# Nanobody design against a Bacillaceae DUF3194 domain-containing protein

Target sequence: MVDEQLIRYAAPELYQRMMETFSAFHIHPYEVQATLLKKESGYDVTIRFSSNFSQVVTAHFSYEQASHPDEEVNRFFENAANQCRSVLMAEYYKMIKP

Starting nanobody sequence: EVQLVESGGGLVQPGGSLTLSCAASGFTFPIYVMAWYRQAPGKKRELVAGILLGGATIYADSVKGRFTISRDNAKNSVYLQMNSLRAEDTAVYYCAAMSRLPSRGPTPEYYWGQGTLVTVSS

The predicted pose of the binder on its target:
Amino acid sequence: MVDEQLIRYAAPELYQRMMETFSAFHIHPYEVQATLLKKESGYDVTIRFSSNFSQVVTAHFSYEQASHPDEEVNRFFENAANQCRSVLMAEYYKMIKP
Amino acid sequence: EVQLVESGGGLVQPGGSLTLSCAASGFTFPIYVMAWYRQAPGKKRELVAGILLGGATIYADSVKGRFTISRDNAKNSVYLQMNSLRAEDTAVYYCAAMSRLPSRGPTPEYYWGQGTLVTVSS
């Protein structure tokens, strides 16, 4: 709602790391929505996926992590991508198996 | 106007190989799920393989390890490589395109090709 921004525009280095990770899991950009909310000490990052973007994962990263993504950032994106792929595969399976 | 045109079907001996192709037009191909279905006489249509927007694939158990689905977004085309063919693979094979589900849409829309016949016989 208020002050949420697309991660692509607000934190491009973080977005690049996310896209590299999700691409390795075969997740297309149209299948996810990533936003952030600026806080005093960093960003609250929200990744939404699944039908109507109803599945949500979140993390908090410092401004330094957003500019220079570290192993904590990598693990978050890997875990999110794994969860996203699992849910998307189940949903698509139901759609394509009439 | 949406069009899906299959090609590559034919008569092949057991153990042989075929590559099916499907040329698509009339929609934004890269954001559609693409799939191959087949229907043998007297049987219901069944999923053979699907390929998602990001390249993830789904296969029927009966074809795993023998068939490979792929897509080429630059050519608006989807392919089915069929190896180690068996008589049970004899069917009309249909290319299908399905609307993107995760972000929106109340009901999937399915577009179908006219089909290409694959006959596996001695």
């Amino acid at each position: 709602m208020v002050d949420e921004q697309l991660i692509r525009y607000a934190a491009p280095e973080l977005y690049q790391r996310m896209m590299e990770t999700f691409s390795a899991f075969h997740i297309h950009p149209y299948e996810v929505q990533a936003t952030l909310l600026k806080k005093e000490s960093g960003y609250d990052v929200t990744i939404r996926f699944s039908s109507n973007f109803s599945q949500v994962v979140t993390a908090h990263f410092s401004y330094e992590q957003a500019s220079h993504p570290d192993e904590e950032v990598n693990r978050f994106f890997e875990n999110a991508a794994n969860q996203c792929r699992s849910v998307l595969m189940a949903e698509y399976y139901k759609m394509i198996k009439p | 106007e949406v069009q899906l045109v299959e090609s590559g079907g034919g008569l092949v001996q057991p153990g042989g190989s075929l590559t099916l192709s499907c040329a698509a037009s009339g929609f934004t191909f890269p954001i559609y799920v693409m799939a191959w279905y087949r229907q043998a006489p007297g049987k219901k249509r069944e999923l053979v393989a699907g390929i998602l927007l990001g390249g993830a694939t789904i296969y029927a158990d009966s074809v795993k390890g023998r068939f490979t689905i792929s897509r080429d977004n630059a050519k608006n085309s989807v392919y089915l490589q069929m190896n180690s063919l068996r008589a049970e693979d004899t069917a009309v094979y249909y290319c299908a395109a399905m609307s993107r589900l995760p972000s929106r849409g109340p009901t999937p829309e399915y577009y179908w090709g006219q089909g290409t016949l694959v006959t596996v016989s001695s």

The site on the DUF3194 protein is mostly helical. One part runs from Phe25 to Glu31. The other spans Arg85 to Pro98 and includes the hydrophobic side chains of Met89, Tyr92, Met95 and Ile96. Residues are numbered sequentially along each chain, without an antibody numbering scheme.

All structures and effects on binding here are computed predictions, not measurements. Each variant is made from, and compared with, the best design so far, called the parent sequence.

## CDR2 and CDR3 across the site

In p.Ala56Leu/p.Tyr110Arg, the original CDR2 alanine only grazes target His26, Arg85 and Met89, while the CDR3 tyrosine hydrogen-bonds to the backbone of target Met95. In simulations of the complex, this variant is predicted to bind far more favorably than the starting design, and it becomes the parent sequence. Leu56 packs against all three of alanine's neighbors, Arg110 bonds to the backbone of target Met95 and Lys97, and binder Arg100 gains a salt bridge to target Glu31. Fuller packing and added polar contacts may both help, but neither mutation can be credited alone.

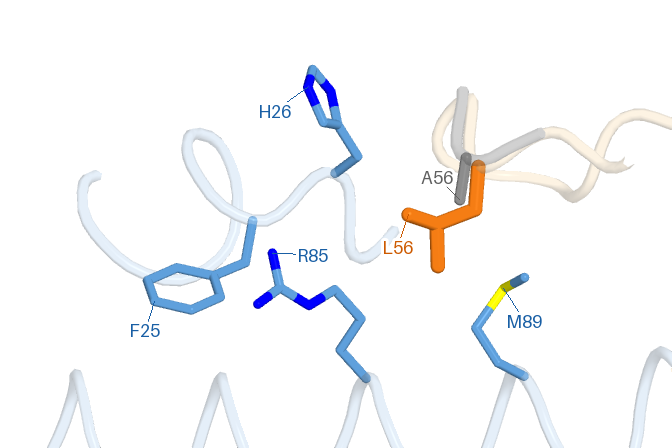
Binder p.Ala56Leu, with the old side chain gray, the new one orange, and target Phe25, His26, Arg85 and Met89 blue. Each close-up shows one of several predicted models, with close polar atoms joined by dashes; some don't hold up in repeat predictions, and the text doesn't count them.

The p.Met98Asp mutation replaces a CDR3 methionine resting on target Met95 and Ile96. The prediction is that it probably binds worse. Aspartate hardly reaches either residue, and binder Arg100 loses its salt bridge to target Glu31. A short, charged side chain likely suits this greasy patch poorly, despite new contacts farther along CDR3.

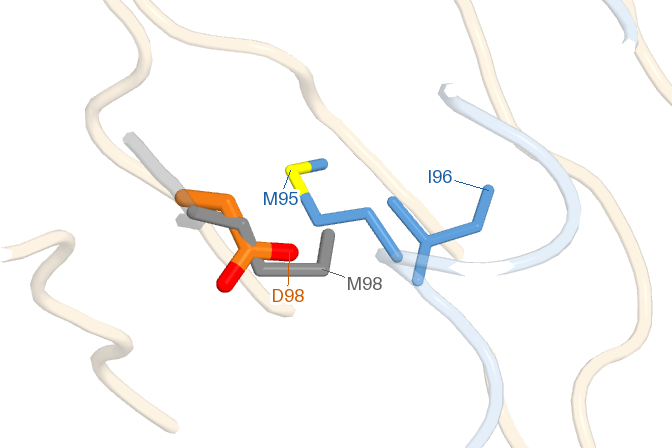
Binder p.Met98Asp beside target Met95 and Ile96.

With p.Leu56Tyr, an aromatic ring replaces the leucine lying against target His26, Arg85 and Met89. This seems to hurt predicted binding. Tyrosine keeps only the Met89 contact, suggesting that a flat, rigid ring fits this spot less well than leucine's branched end.

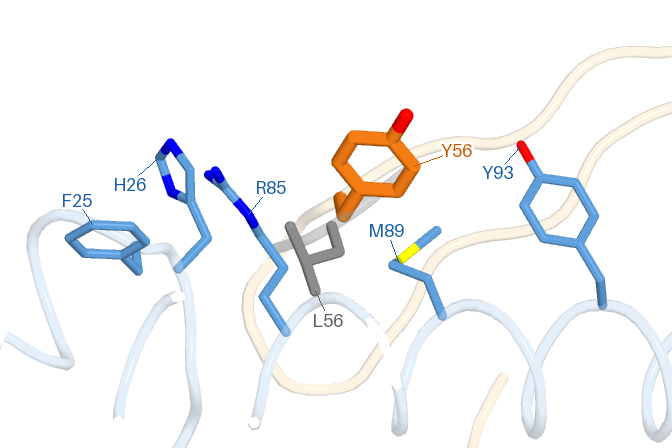
Binder p.Leu56Tyr among target Phe25, His26, Arg85, Met89 and Tyr93.

The p.Gly54Tyr mutation adds a ring where a CDR2 glycine brushes target His26 and His28. It is expected to leave the nanobody far less able to bind. Tyr54 hydrogen-bonds to the backbone of target Phe25 and packs against Phe25, His26, Arg85 and Met89. However, the pose shifts, separating binder Ile31 from target Tyr30 and binder Val33 from target Met95. Making room for the ring apparently costs more than its contacts return.

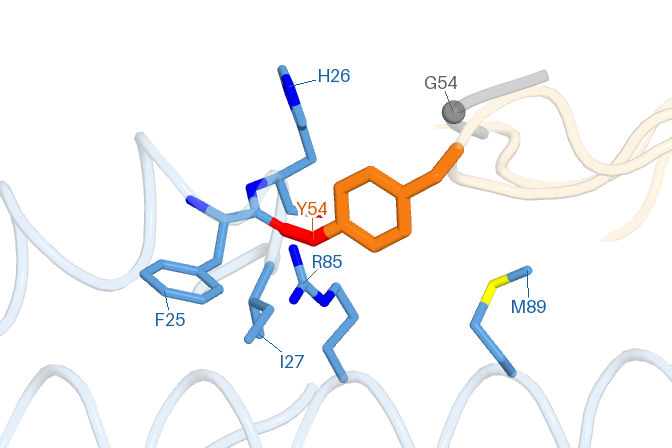
Binder p.Gly54Tyr, with the old binder laid onto the new pose, near target Phe25, His26, Ile27, Arg85 and Met89.

The pair p.Leu56Lys/p.Arg110Leu changes the leucine against target His26, Arg85 and Met89 and the arginine bonded to the target backbone at Met95 and Lys97. The modelled variant binds far less favorably than the parent sequence. It cannot be placed reliably on the target, so its contacts are unknown. Lysine might be repelled by target Arg85, and leucine's side chain cannot donate hydrogen bonds, but either explanation is conjecture.

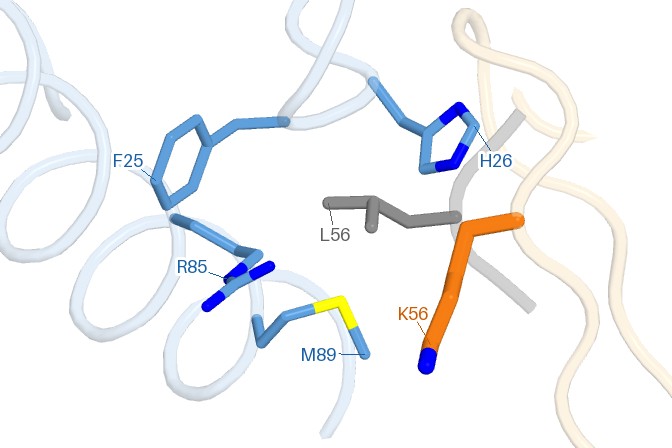
Binder p.Leu56Lys with target Phe25, His26, Arg85 and Met89.

## Around target Tyr92 and Glu31

In p.Leu52Ile, a CDR2 leucine leaning on target Tyr92 becomes its isomer. Going by the prediction, this variant probably binds worse. Isoleucine still meets Tyr92, while CDR1 contacts rearrange, with binder Pro30 replacing Ile31 against target Tyr30. Branching closer to the backbone may be awkward here, though the contacts give no clear cause.

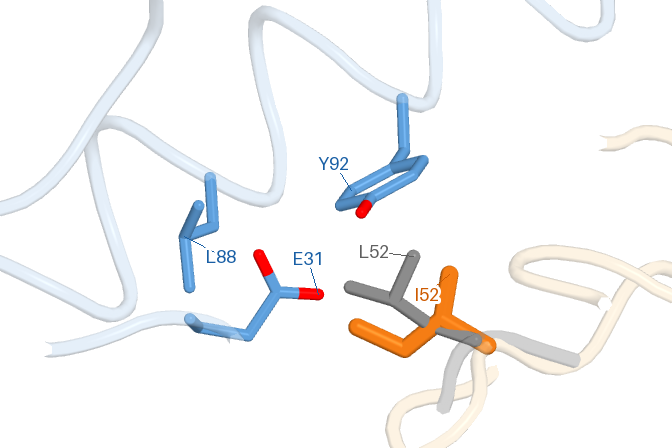
Binder p.Leu52Ile near target Glu31, Leu88 and Tyr92.

The p.Leu52Gly mutation removes that same side chain from target Tyr92 altogether. It appears to help modelled binding and is carried forward. Gly52 makes little contact, but binder Leu56 now also reaches target Leu88 and Tyr92. Clearing one side chain seems to let a neighbor settle more fully against the helix.

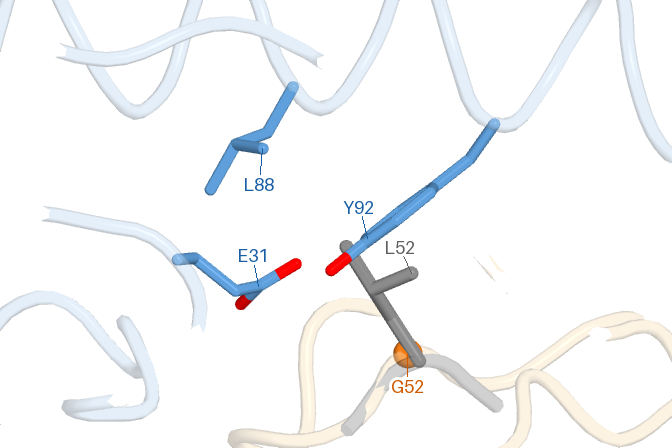
Binder p.Leu52Gly near target Glu31, Leu88 and Tyr92.

In CDR3, p.Arg100Tyr replaces an arginine that forms salt bridges with target Glu31 and Glu91 and lies along Tyr92 and Met95. The nanobody is predicted to be about as able to bind as before, and the parent sequence keeps arginine. Tyrosine hydrogen-bonds to target Glu91 and packs against Glu31, Leu88 and Met95, while binder Pro102 engages target Asn52 and Phe53. These contacts plausibly offset the lost salt bridges.

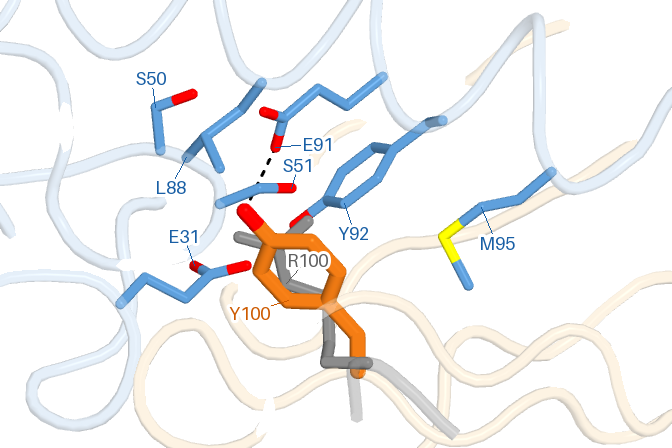
Binder p.Arg100Tyr with target residues including Glu31, Leu88, Glu91, Tyr92 and Met95.

With p.Arg100Leu, the same arginine between target Glu31 and Glu91 gives way to a purely hydrophobic residue. This variant is predicted to bind less favorably than the parent sequence. Leucine only skims target Met95, probably lacking both the reach and the polar tip that arginine and tyrosine share.

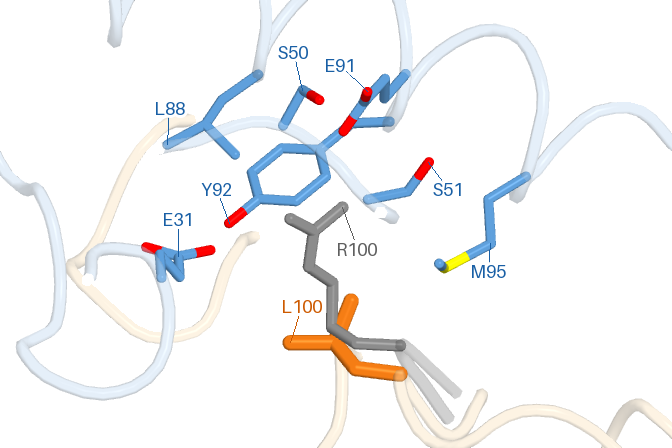
Binder p.Arg100Leu with target residues including Glu31, Leu88, Glu91, Tyr92 and Met95.

The p.Leu53Ile mutation reshapes a CDR2 side chain that covers target His28, Tyr30 and Glu31. As computed, the variant probably binds worse. Isoleucine keeps His28 and Glu31 but misses Tyr30, and binder Met98 loses its packing against target Met95. Leucine's more distant branch point may be what lets it span this patch.

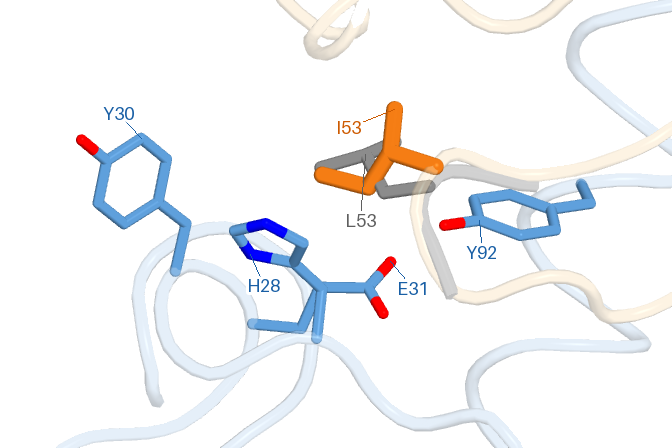
Binder p.Leu53Ile beside target His28, Tyr30, Glu31 and Tyr92.

In p.Val33Lys/p.Arg100Asn, the CDR1 valine against target Tyr92 and Met95 changes along with the arginine paired with target Glu31 and Glu91. The combination seems to hurt predicted binding badly. Lys33 retains valine's partners, but Asn100 makes no lasting contact, and binder Leu56 leaves target Leu88 and Tyr92. Lost salt bridges and a charge on a hydrophobic surface could both contribute.

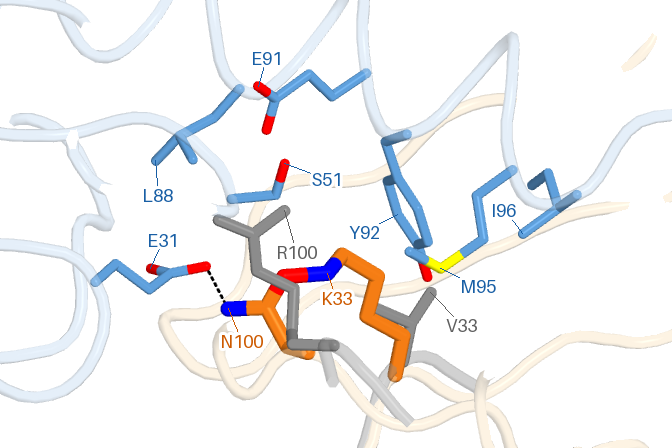
Binder p.Val33Lys/p.Arg100Asn with target residues including Glu31, Glu91, Tyr92, Met95 and Ile96.

## CDR1 and the CDR2 turn

The p.Ile31Gly mutation removes a CDR1 side chain that sits against target Tyr30. It is expected to leave the nanobody better able to bind, and it joins the parent sequence. Gly31 scarcely meets that tyrosine, but binder Leu101 now packs there, while binder Leu56 gives up target Leu88. The gain may come from CDR3 taking over the vacated surface.

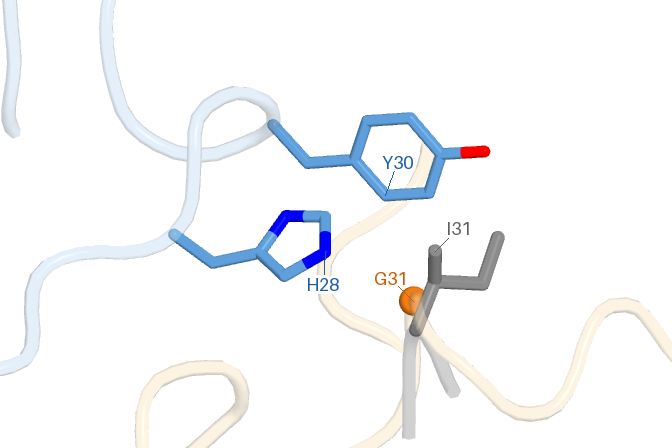
Binder p.Ile31Gly beside target His28 and Tyr30.

The pair p.Gly52Leu/p.Gly55Asp replaces glycines in light contact with target Tyr92 and His26, respectively. In the modelled complex, the variant binds far less favorably. Leu52 packs against target Met89 and Tyr92, and Asp55 finds no stable partner. Binder Leu56 loses target Arg85 and Met89, and binder Leu53 loses target Tyr30. This suggests a disturbed CDR2 fit, without showing each mutation's share.

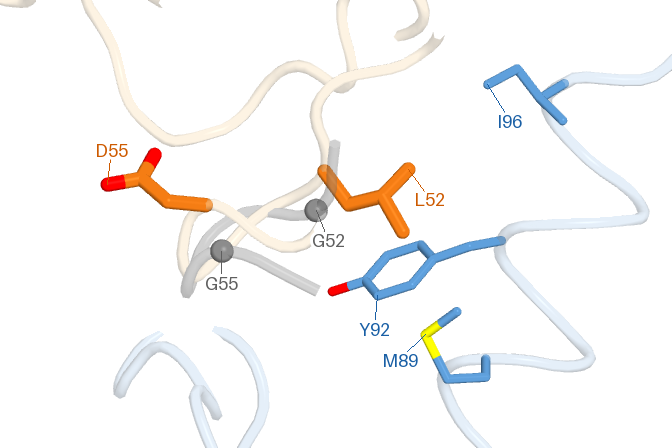
Binder p.Gly52Leu/p.Gly55Asp with target Met89, Tyr92 and Ile96.

In p.Gly54Leu/p.Leu56Gln, the original glycine skirts target His26, Ile27 and His28, and the original leucine rests on target His26, Arg85, Met89 and Tyr92. The variant probably binds far worse, according to the prediction. No dependable pose emerges to explain this. Crowding at binder position 54 and weaker hydrophobic packing at 56 are both plausible.

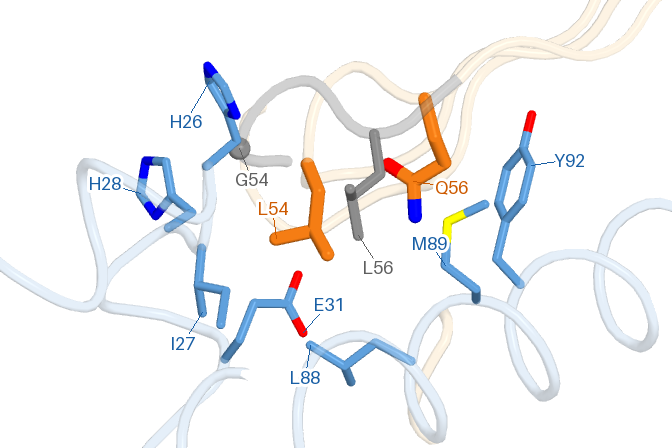
Binder p.Gly54Leu/p.Leu56Gln with target residues including His26, Ile27, His28, Met89 and Tyr92.

The p.Leu53Ile mutation recurs in the parent sequence that now carries Gly31, where leucine still covers target His28, Tyr30 and Glu31. It again seems to hurt computed binding. Isoleucine once more misses Tyr30, although binder Tyr37 and Leu56 gain packing elsewhere. Seeing the same loss in both backgrounds supports the idea that leucine's shape matters.

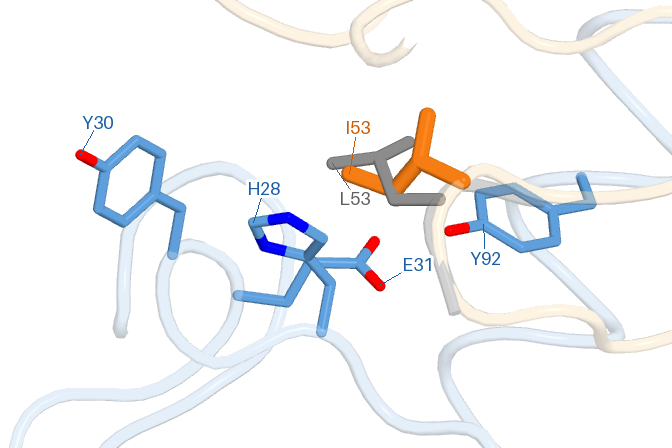
Binder p.Leu53Ile with target His28, Tyr30, Glu31 and Tyr92.

With p.Gly52Pro/p.Ser99Gly, the replaced residues are a CDR2 glycine grazing target Tyr92 and a CDR3 serine grazing target Met95. The nanobody is predicted to be far less able to bind. Pro52 packs against Tyr92, Gly99 remains marginal, and binder Leu53 loses target Glu31. Proline may constrain CDR2, or glycine may loosen CDR3, but the small contact changes do not explain so large a drop.

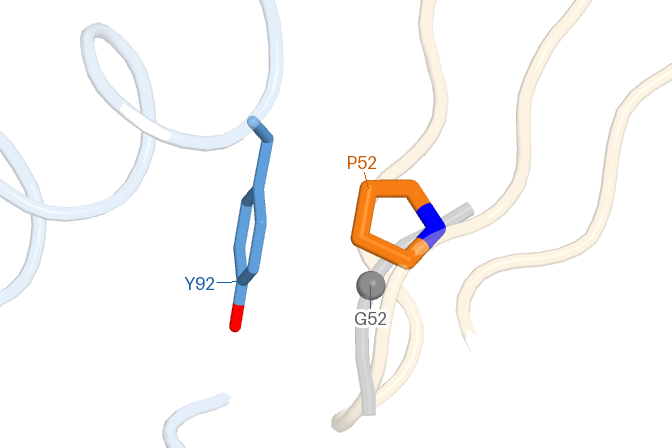
Binder p.Gly52Pro beside target Tyr92.

The pair p.Gly54Glu/p.Gly55Glu puts acids in the CDR2 turn, where both glycines lightly touch target His26 and the first also brushes Ile27 and His28. In simulations, this variant is predicted to bind far less favorably than the parent sequence. Glu54 packs against target His26 and His28, and Glu55 hydrogen-bonds to His26, so the contacts do not account for the result. The turn may need backbone angles that favor glycine, or the adjacent charges may repel each other.

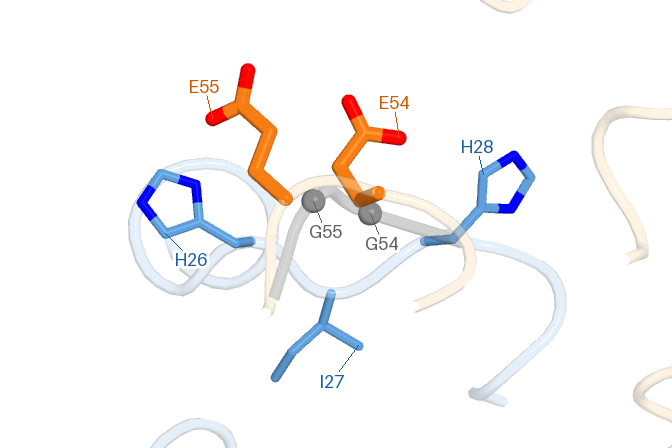
Binder p.Gly54Glu/p.Gly55Glu beside target His26, Ile27 and His28.

On its own, p.Gly52Leu restores the starting residue where glycine just reaches target Tyr92. As modelled, this variant probably binds far worse. Leu52 packs against target Leu88 and Tyr92, while binder Leu56 loses Tyr92, suggesting that the two leucines compete for space. This mutation is therefore enough for a large predicted loss, which leaves the role of Asp55 in the earlier pair unresolved.

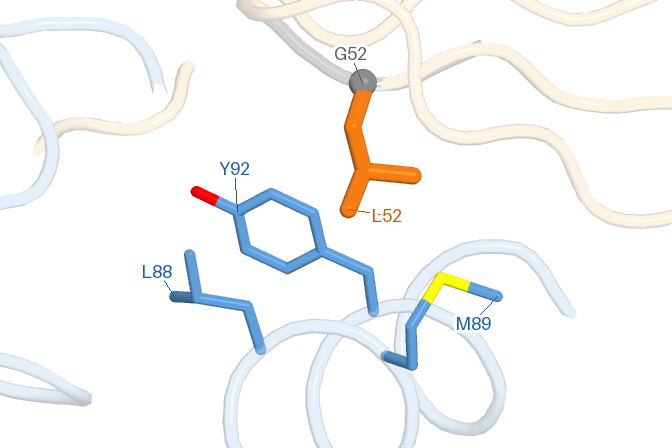
Binder p.Gly52Leu near target Leu88, Met89 and Tyr92.

## The whole interface

The best design carries p.Ile31Gly/p.Leu52Gly/p.Ala56Leu/p.Tyr110Arg. It is predicted to bind far better than the starting nanobody, and its interface is modelled with confidence.

Final nanobody sequence: EVQLVESGGGLVQPGGSLTLSCAASGFTFPGYVMAWYRQAPGKKRELVAGIGLGGLTIYADSVKGRFTISRDNAKNSVYLQMNSLRAEDTAVYYCAAMSRLPSRGPTPERYWGQGTLVTVSS

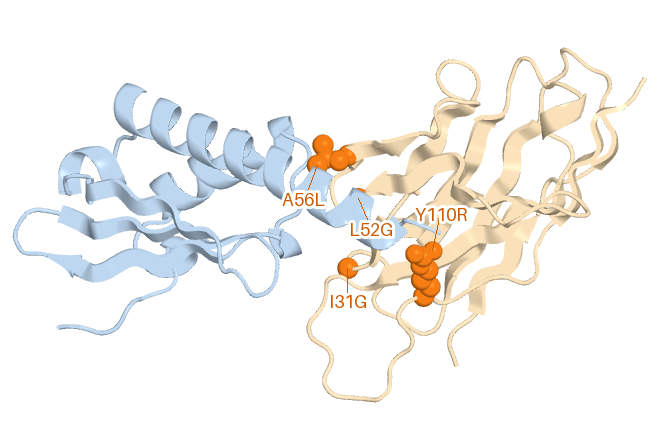
The final complex, with the target pale blue, the binder pale orange and side chains that differ from the start as orange spheres.

The predictions favor hydrophobic cover for the target's Met89, Tyr92, Met95 and Ile96, supplied by binder Val33, Leu47, Leu56, Ile58 and Met98. Leucine is preferred to tyrosine at 56, and methionine to aspartate at 98. On the other part of the site, binder Leu53 spans target His28, Tyr30 and Glu31, with binder Leu101 also against Tyr30.

Polar contacts complete the interface. Binder position 100 favors a long side chain with a polar tip that reaches target Glu91, and arginine and tyrosine fare about equally. Binder Tyr37 and Arg110 hydrogen-bond to the target backbone from Met95 to Lys97, though neither contribution is tested alone.

The predictions also favor leaving room: glycine at binder positions 31 and 52 appears to let other side chains pack. They argue against restoring bulk at 52, isoleucine at 53, and a shorter, nonpolar residue at 100. They also discourage replacing Gly54 or Gly55, or putting polar or charged residues at 33 or 56, although most of that evidence comes from paired mutations. A new contact seems worth adding only if the rest of the interface keeps its fit.